# An antibody Fv against Deinococcus 4a-hydroxytetrahydrobiopterin dehydratase

Target sequence: MSYDPRMAYDPSRLLSDGDVQARKAPGWWGDDGRLWREYTFDTYKSGVEFAVKVAAQAEAQNHHPDILIGYRKVKVSYFTHDAGGITDLDIAGSAAVNALYGE

Starting Fv, with its heavy chain (HC) and light chain (LC) each numbered sequentially: VH: EVQLVQSGAEVKKPGESLNISCKASGYTFTKHLLAWVRQLPGKGLEWMGIINPKNSITRYSPSFQGQVTISADKSISTAYLQWRSLKASDSAVYYCARGPTEESDDGLWGRGTLVTVSS VL: QSVLTQPPSVSGAPGQRVTISCAGSSSNNLGPYVVYWYQQLPGTAPKLLIYGNDKRPSGVPDRFSGSKSGTSASLAITGLQAEDEADYYCQSYDRSLGGHGVFGTGTKVTVL

A model of the two together, with the target as the first chain:
Amino acid sequence: MSYDPRMAYDPSRLLSDGDVQARKAPGWWGDDGRLWREYTFDTYKSGVEFAVKVAAQAEAQNHHPDILIGYRKVKVSYFTHDAGGITDLDIAGSAAVNALYGE
Amino acid sequence: EVQLVQSGAEVKKPGESLNISCKASGYTFTKHLLAWVRQLPGKGLEWMGIINPKNSITRYSPSFQGQVTISADKSISTAYLQWRSLKASDSAVYYCARGPTEESDDGLWGRGTLVTVSS
Amino acid sequence: QSVLTQPPSVSGAPGQRVTISCAGSSSNNLGPYVVYWYQQLPGTAPKLLIYGNDKRPSGVPDRFSGSKSGTSASLAITGLQAEDEADYYCQSYDRSLGGHGVFGTGTKVTVL
Repeated sequence: MSYDPRMAYDPSRLLSDGDVQARKAPGWWGDDGRLWREYTFDTYKSGVEFAVKVAAQAEAQNHHPDILIGYRKVKVSYFTHDAGGITDLDIAGSAAVNALYGE
Repeated sequence: EVQLVQSGAEVKKPGESLNISCKASGYTFTKHLLAWVRQLPGKGLEWMGIINPKNSITRYSPSFQGQVTISADKSISTAYLQWRSLKASDSAVYYCARGPTEESDDGLWGRGTLVTVSS
Repeated sequence: QSVLTQPPSVSGAPGQRVTISCAGSSSNNLGPYVVYWYQQLPGTAPKLLIYGNDKRPSGVPDRFSGSKSGTSASLAITGLQAEDEADYYCQSYDRSLGGHGVFGTGTKVTVL
């Protein structure tokens, strides 16, 4: 699930605000120049465990989100630094992180 | 009309600085990345780097990191490629380019700027 | 610097089919990254020929087609015509630190 083989990932092509709104995974926000979601957990430890899974996936995909571990909450934020904005890589990341959370 | 207009040919000596330009018209400059491409005489295309004109975030090929500066002035829809100290090996044609968009599936290329560096 | 390997030249008679391969190195086997193809006629700036691996801009004849597998990409020209004599470049991205663009080495197409 880490990427759709029919997609042609282009780290140098910016998505418009309309594309981001149409293509972001459910529960994600994309209207402030970054693509992000905050996930909730029953325990602090389960949030940390989730963050580790997100990090491992990011290493495998060579595309890294910011991960903020709060009390029973984890915020994951994507941005393509090479492009200075949101690209297909960020969209794919949002779907993959939802899958890790069980959605 | 949609176009990228590059500054004219340059003849320089080694050690001199240089700033060449690429002016965009007919599209929203800040919505699309703009790349610079080098072509040495008789050789192929080399990807140099790319800039997001909205926020000036840049990315360079490793071969060009530290060798040139890519910048943009969004108030006049213009991107720049800059050298602090030219070498004879910098003699080449330099292109600016923008990829296809949802509104236009043709990419855009400037006509190129010939830079000649000789002593 | 990473490069994408293309044959230096290919040739064909008018009406024939030619193909141009574009292969990544061991550090850049194309992966999920998009492939672009460009045509450069003598003395002119490059022109976009294929984007998104296999999509043609409007105005590019359907005798040009692109394809991609996990380790390589290919451009095919069918019904070869004299005006197809040009240099052709693929372009994709390097998976190494930074995700920067990289061009192929270029292929001269000669029409016999």

The structures and binding outcomes here are all predictions, with no laboratory measurements behind them.

## CDR-H1 and CDR-L2

Step 1 puts histidine in place of HC Leu33 and threonine in place of LC Gly52, and the pair compromises predicted affinity. In the starting design, Leu33 rests against target Ser12, Leu14 and Ala83, while Gly52 grazes target Ala8. The variant cannot be placed reliably on the target, and neither change can be blamed alone. The starting design remains the baseline, the best design so far.

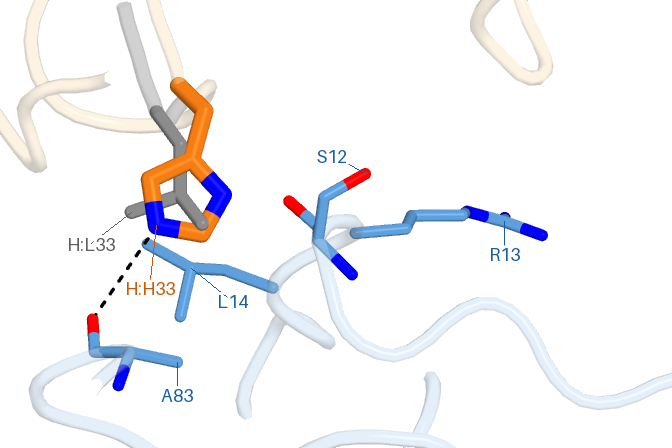
Histidine in place of HC Leu33, with the old side chain gray, the new one orange, and target Ser12, Arg13, Leu14 and Ala83 blue. The close-ups each come from a single predicted structure, whose polar contacts are dashed; the text counts only contacts that most of the models share.

Step 2, glycine in place of HC Leu33, counts as about neutral for predicted binding. Only a faint contact with target Leu14 survives at this position, but neighboring contacts shift and may compensate. HC Asn52 loses its hydrogen bond to target Ala83 and settles against Leu14, while the salt bridge to target Asp82 passes from HC Arg59 to LC Arg95. The baseline keeps leucine.

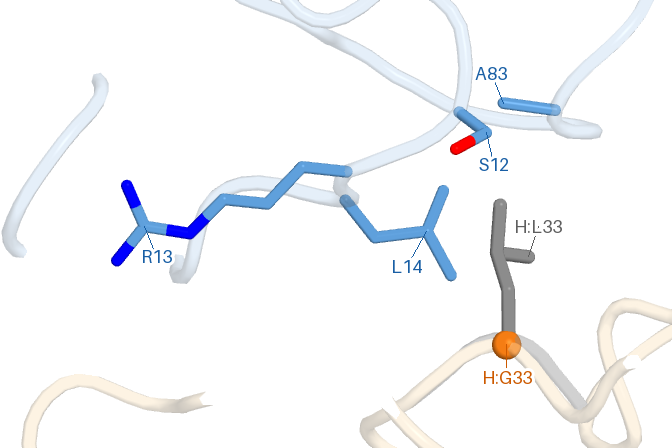
Glycine in place of HC Leu33, beside target Ser12, Leu14 and Ala83.

With serine in place of LC Asn53 in step 3, the Fv is expected to bind much as before. Both small polar side chains only skim target Ala8, which suggests that little depends on the choice between them. The change is not kept.

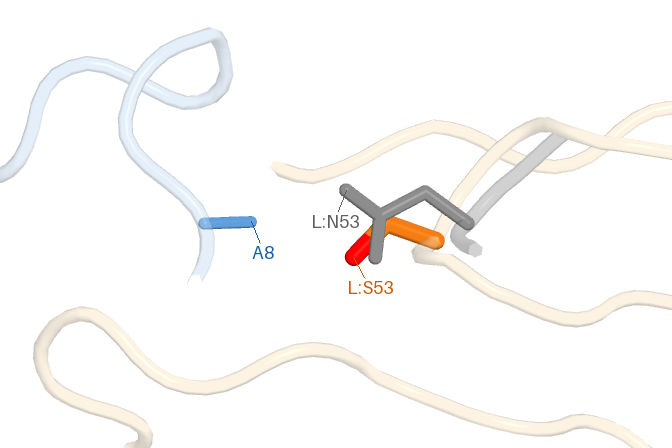
Serine in place of LC Asn53, beside target Ala8.

Step 4 puts phenylalanine in place of HC Leu33, and computed affinity stands below that of the baseline. No dependable model shows what replaces the leucine's contacts. Since glycine is tolerated, a rigid ring may simply be too bulky for the space by target Ser12, Leu14 and Ala83. Leucine stays.

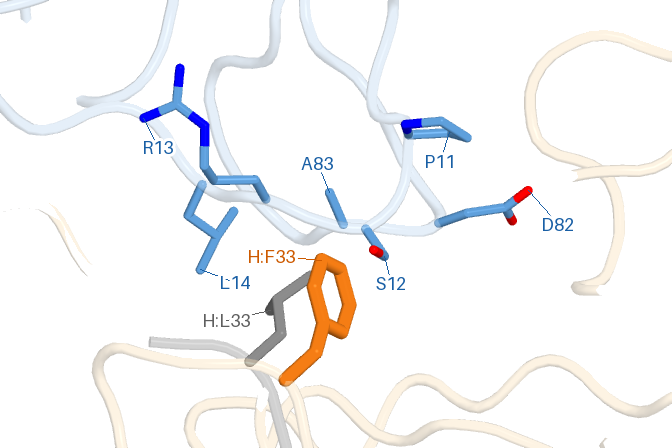
Phenylalanine in place of HC Leu33, with target Pro11 to Leu14, Asp82 and Ala83.

## CDR-H3 and CDR-H2

Once step 5 puts isoleucine in place of HC Pro100 and tyrosine in place of HC Glu102, predicted affinity is far higher. Proline hardly reaches target Arg13, whereas isoleucine lies against it. Glutamate holds a negative charge near target Asp19. The uncharged tyrosine instead fits against target Arg13 and Leu15 and the helix residues Asp19, Arg23 and Asp88, hydrogen-bonding to the last. The backbone of HC Thr101 also gains a hydrogen bond to target Arg13.

Relief of repulsion and broader packing probably both help, though this step cannot divide the credit between the changes. Both enter the baseline.

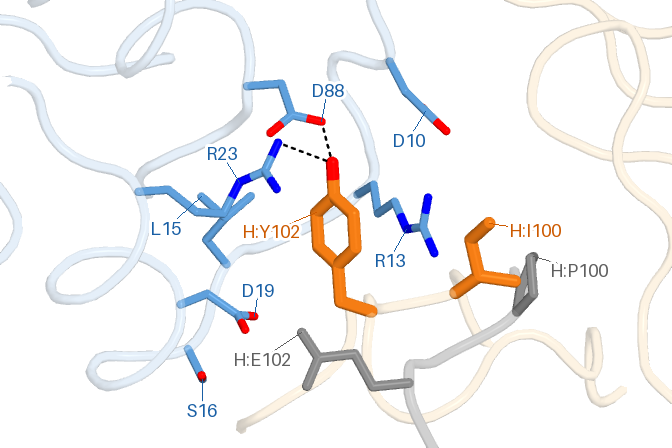
Isoleucine in place of HC Pro100 and tyrosine in place of HC Glu102, with target Arg13, Leu15, Asp19, Arg23 and Asp88.

Step 6, serine in place of HC Asn52 with threonine in place of HC Ile100, is a loser for predicted binding. Asparagine hydrogen-bonds to the backbone of target Ala83 and Gly84, but the shorter serine bonds only to Ala83. Threonine trades the packing against target Arg13 for glancing contact with Ser12, Arg13 and Leu14. Either loss could be responsible, and both changes are dropped.

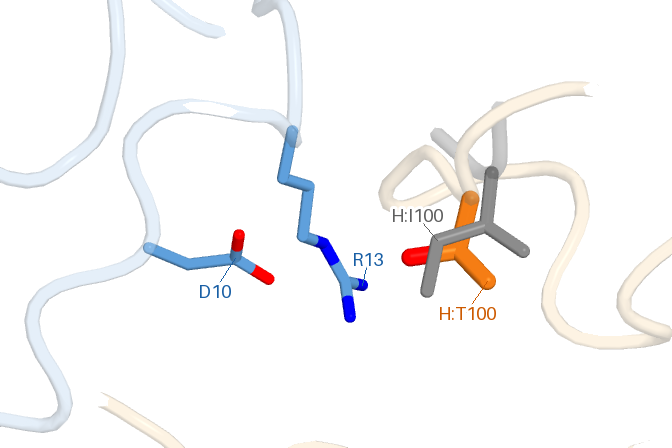
Threonine in place of HC Ile100, near target Asp10 and Arg13.

With tyrosine in place of HC Asn52 in step 7, the Fv is predicted to bind far more loosely. No trustworthy complex emerges. A large ring probably cannot fit where the compact amide meets the backbone of target Ala83 and Gly84. Asparagine stays.

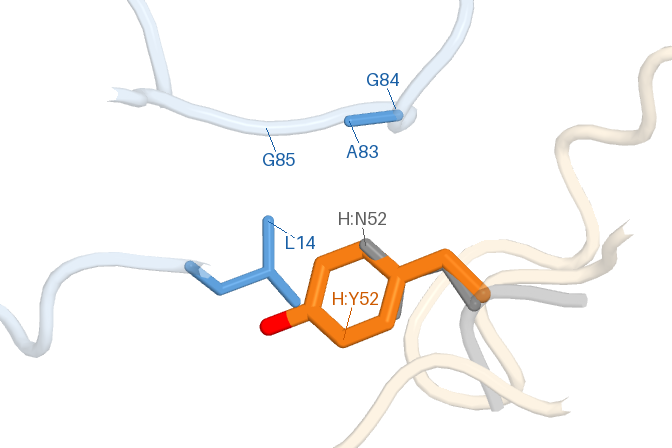
Tyrosine in place of HC Asn52, with target Leu14, Ala83, Gly84 and Gly85.

Step 8 puts tyrosine in place of HC Ile100, and modelled affinity falls below the baseline's. Despite its size, tyrosine only brushes target Ser12, Arg13 and Leu14, as threonine does. Isoleucine's branched hydrocarbon seems a better fit against Arg13, and it is retained.

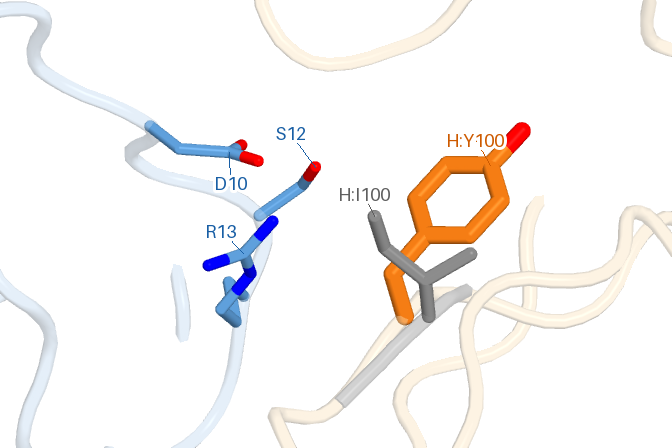
Tyrosine in place of HC Ile100, near target Asp10, Ser12 and Arg13.

## CDR-L1

Once step 9 puts aspartate in place of LC Val34, computed affinity is higher. Aspartate keeps valine's backbone hydrogen bond with target Tyr9 and its packing against Tyr9 and Asp10, though not Ala8, and adds a side-chain hydrogen bond to the Tyr9 backbone. LC Tyr33 gains contact with target Leu89, while the backbone bonds from HC Thr101 to target Arg13 and from LC Pro32 to target Tyr9 disappear.

The new carboxylate also lies near the like charges of target Asp10 and Asp88. Its hydrogen bond may outweigh these costs, but the contacts only partly explain the gain. Asp34 joins the baseline.

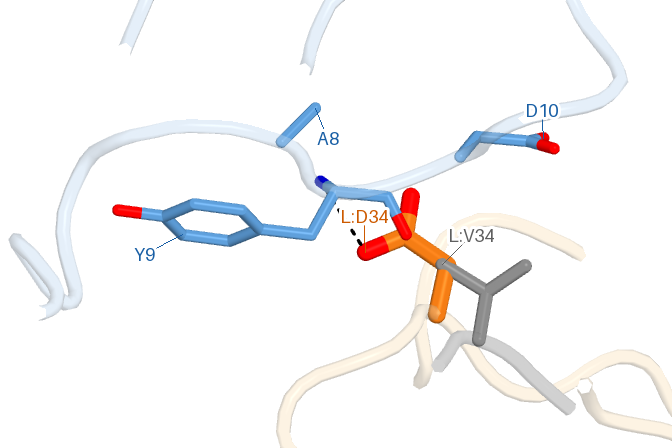
Aspartate in place of LC Val34, beside target Ala8, Tyr9 and Asp10.

## Around target Pro11 to Leu15

Step 10 puts tryptophan in place of HC Leu33 and aspartate in place of HC Tyr102, which severely compromises predicted affinity. In the baseline, Tyr102 now hydrogen-bonds to target Arg13 as well as Asp88. The variant has no reliable bound structure. Crowding at position 33 and a negative charge near target Asp19 are both plausible causes, and neither change is kept.

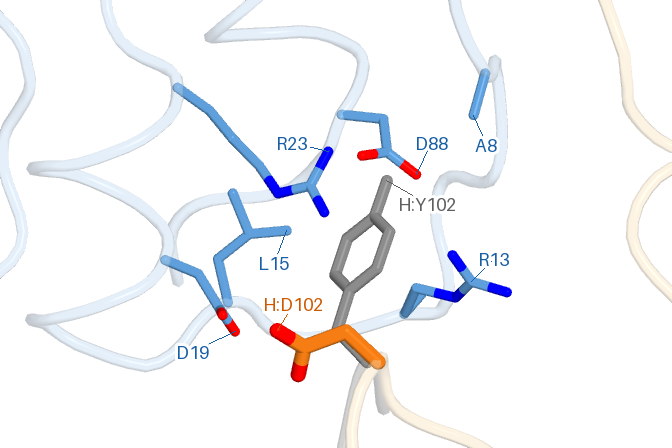
Aspartate in place of HC Tyr102, laid onto the baseline's pose with target Arg13, Leu15, Asp19, Arg23 and Asp88.

Step 11, phenylalanine in place of HC Tyr102, counts as a large loss for predicted binding. Only the hydroxyl is removed, yet the Fv can no longer be positioned with confidence. This suggests that the hydrogen bonds to target Arg13 and Asp88 matter, and that a bare ring suits this charged patch poorly. Tyrosine stays.

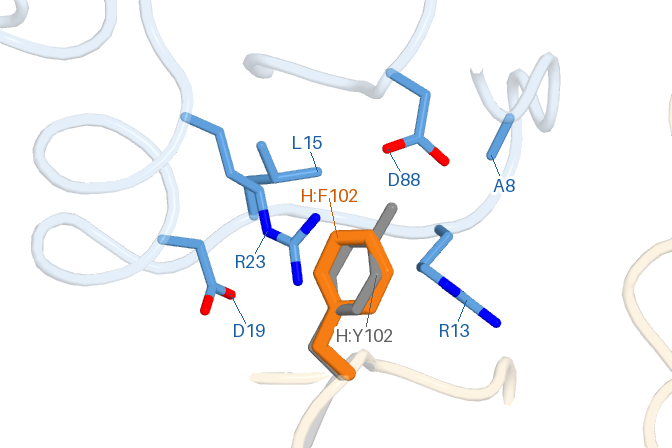
Phenylalanine in place of HC Tyr102, laid onto the baseline's pose with target Arg13, Asp19, Arg23 and Asp88.

With tryptophan in place of the framework residue LC Tyr51 in step 12, the Fv is expected to bind about as before. The larger ring turns a marginal contact with target Arg13 into packing, and LC Asp34 reaches target Ala8. These added contacts bring no evident benefit, so the baseline is unchanged.

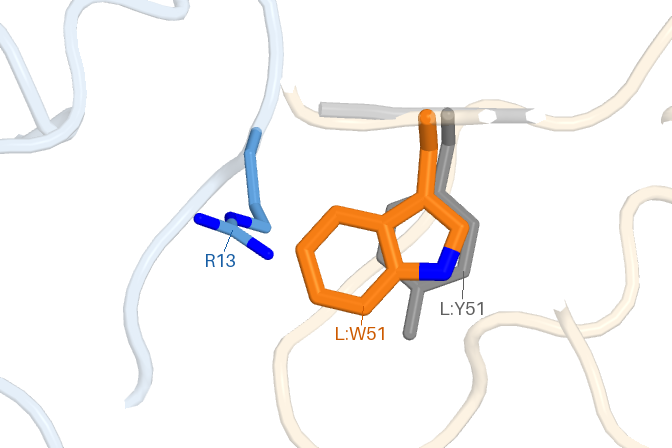
Tryptophan in place of LC Tyr51, beside target Arg13.

Step 13 puts arginine in place of LC Tyr93 in CDR-L3, and computed affinity stands far below the baseline's. Tyrosine lies against target Pro11 and Ser12 and hydrogen-bonds to Ser12. The variant's placement is uncertain, but a flexible, charged chain is probably a poor substitute for a flat ring against proline. The change is discarded.

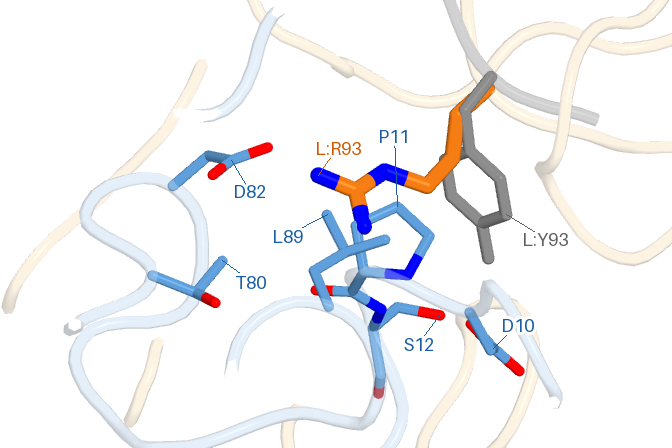
Arginine in place of LC Tyr93, laid onto the baseline's pose with target Asp10, Pro11, Ser12 and Asp82.

Once step 14 puts asparagine in place of HC Thr101, predicted affinity is far lower. Threonine makes only slight contact with target Arg13 and Leu14, and the variant yields no credible complex, so contacts do not explain the drop. Threonine may help shape CDR-H3 between Ile100 and Tyr102. It stays in the baseline.

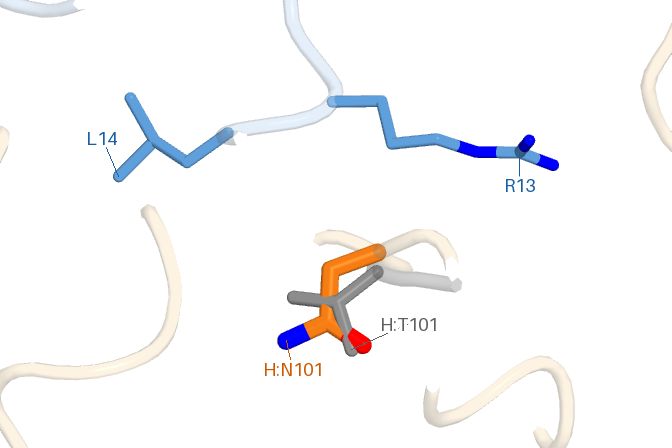
Asparagine in place of HC Thr101, laid onto the baseline's pose with target Arg13 and Leu14.

## CDR-L3 and CDR-L1

Step 15 puts histidine in place of LC Gly99, which boosts predicted affinity. Glycine scarcely meets target Asp82. Histidine nestles against target Pro11 and Leu89 and hydrogen-bonds to Asp82 and the backbone of Asn62, so its polar ring appears well matched to this mixed surface. Elsewhere, HC Ile57 gains packing against target Asp82, and LC Asp34 against target Ala8. His99 enters the baseline.

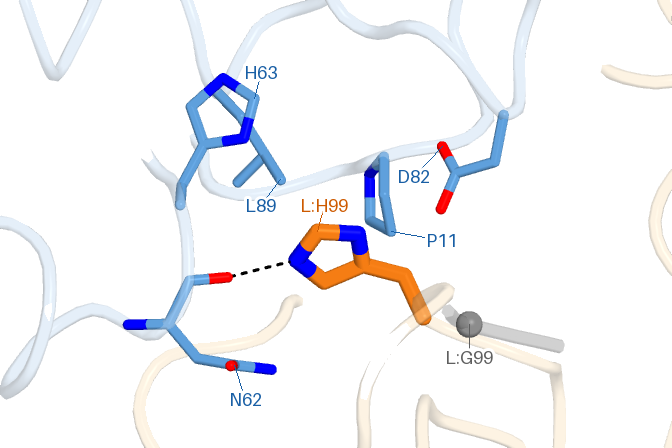
Histidine in place of LC Gly99, with target Pro11, Asn62, His63, Asp82 and Leu89.

Step 16, phenylalanine in place of LC Tyr93, is roughly neutral for modelled binding. The ring still covers target Pro11 and Ser12, but the baseline tyrosine's hydrogen bonds to Asp10 and Ser12 are gone. LC His99 switches a hydrogen bond from target Asp82 to His63, and HC Ile57 loses its packing against Asp82. Together with step 13, this suggests that the ring matters more here than the hydroxyl. The baseline keeps tyrosine.

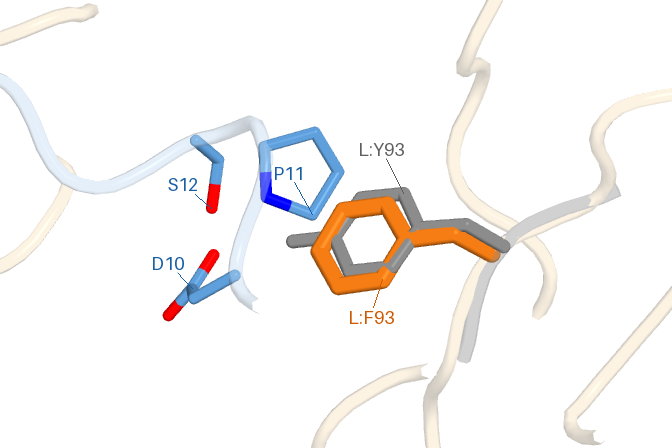
Phenylalanine in place of LC Tyr93, beside target Asp10, Pro11 and Ser12.

With leucine in place of LC Pro32 in step 17, the Fv is predicted to bind much as before. Proline leans on target Tyr3 and Tyr9, whereas leucine meets target Gln61, and LC Arg95 loses a hydrogen bond to the backbone of target Ala60. The exchange seems to balance out and is not carried forward.

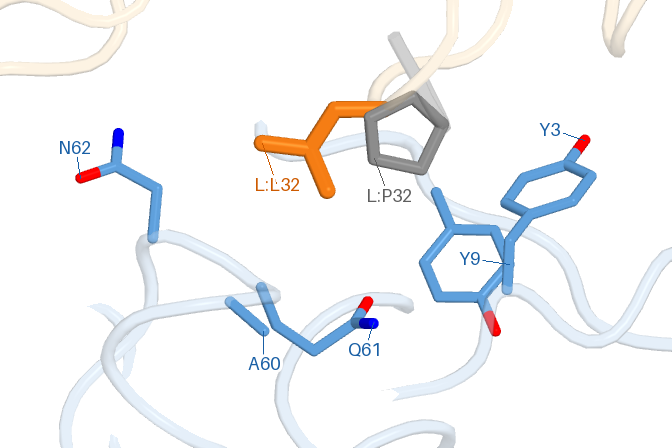
Leucine in place of LC Pro32, with target Tyr3, Tyr9, Ala60, Gln61 and Asn62.

## CDR-H3 beside target Asp19 and Arg23

Step 18 puts glutamate in place of HC Tyr102, and predicted affinity stands far below the baseline's. Glutamate forms a salt bridge with target Arg23, but it sits near the like charge of Asp19 and gives up tyrosine's packing and hydrogen bonds. Contacts from HC Ile57 to target Asp82 and from LC Arg95 to target Ala60 also go. Because HC Ile100 is still present, this reversal isolates Tyr102 as a major contributor, and tyrosine stays.

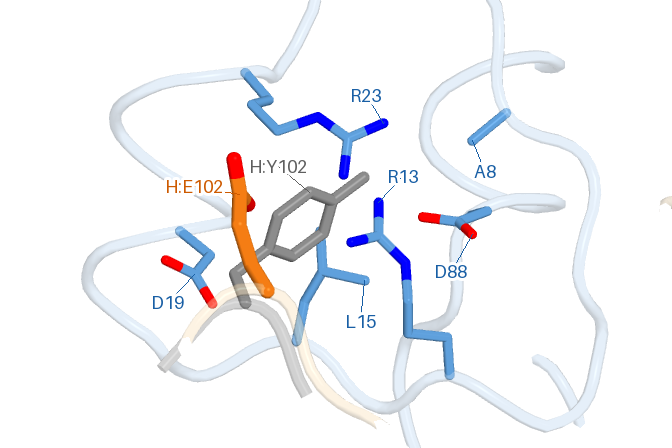
Glutamate in place of HC Tyr102, with target Arg13, Leu15, Asp19, Arg23 and Asp88.

## The whole interface

The best design is the baseline from step 15, carrying HC Ile100, HC Tyr102, LC Asp34 and LC His99. It is predicted to bind far better than the starting Fv, and its interface is modelled with confidence.

Its sequence: VH: EVQLVQSGAEVKKPGESLNISCKASGYTFTKHLLAWVRQLPGKGLEWMGIINPKNSITRYSPSFQGQVTISADKSISTAYLQWRSLKASDSAVYYCARGITYESDDGLWGRGTLVTVSS VL: QSVLTQPPSVSGAPGQRVTISCAGSSSNNLGPYDVYWYQQLPGTAPKLLIYGNDKRPSGVPDRFSGSKSGTSASLAITGLQAEDEADYYCQSYDRSLGHHGVFGTGTKVTVL

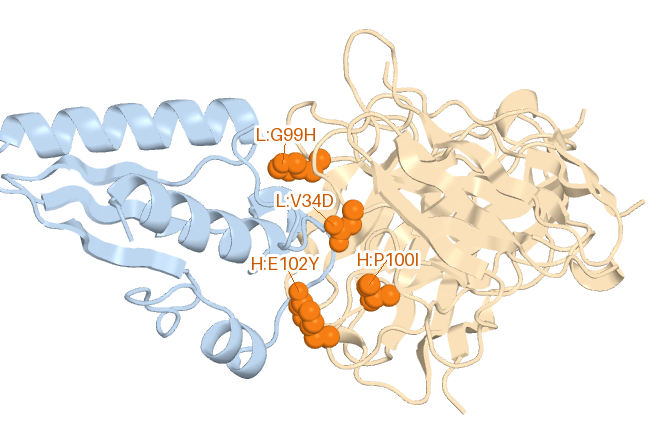
The final complex, with the target pale blue, the Fv pale orange and the side chains that differ from the start as orange spheres.

Against this target, the predictions strongly favor tyrosine at HC 102, with its ring among target Arg13, Leu15, Asp19 and Arg23 and hydrogen bonds to Arg13 and Asp88. Beside it, they favor isoleucine at HC 100 and threonine at HC 101. Compact polar side chains do well against exposed target backbone: asparagine at HC 52 for Ala83 and Gly84, and aspartate at LC 34 for Tyr9. Around target Pro11, the models prefer rings, with histidine at LC 99 and either tyrosine or phenylalanine at LC 93.

The predictions argue against an acidic residue or phenylalanine at HC 102, bulky rings at HC 33, 52 and 100, asparagine at HC 101 and arginine at LC 93. The changes tried at LC 32, 51 and 53 are tolerated but bring no predicted gain.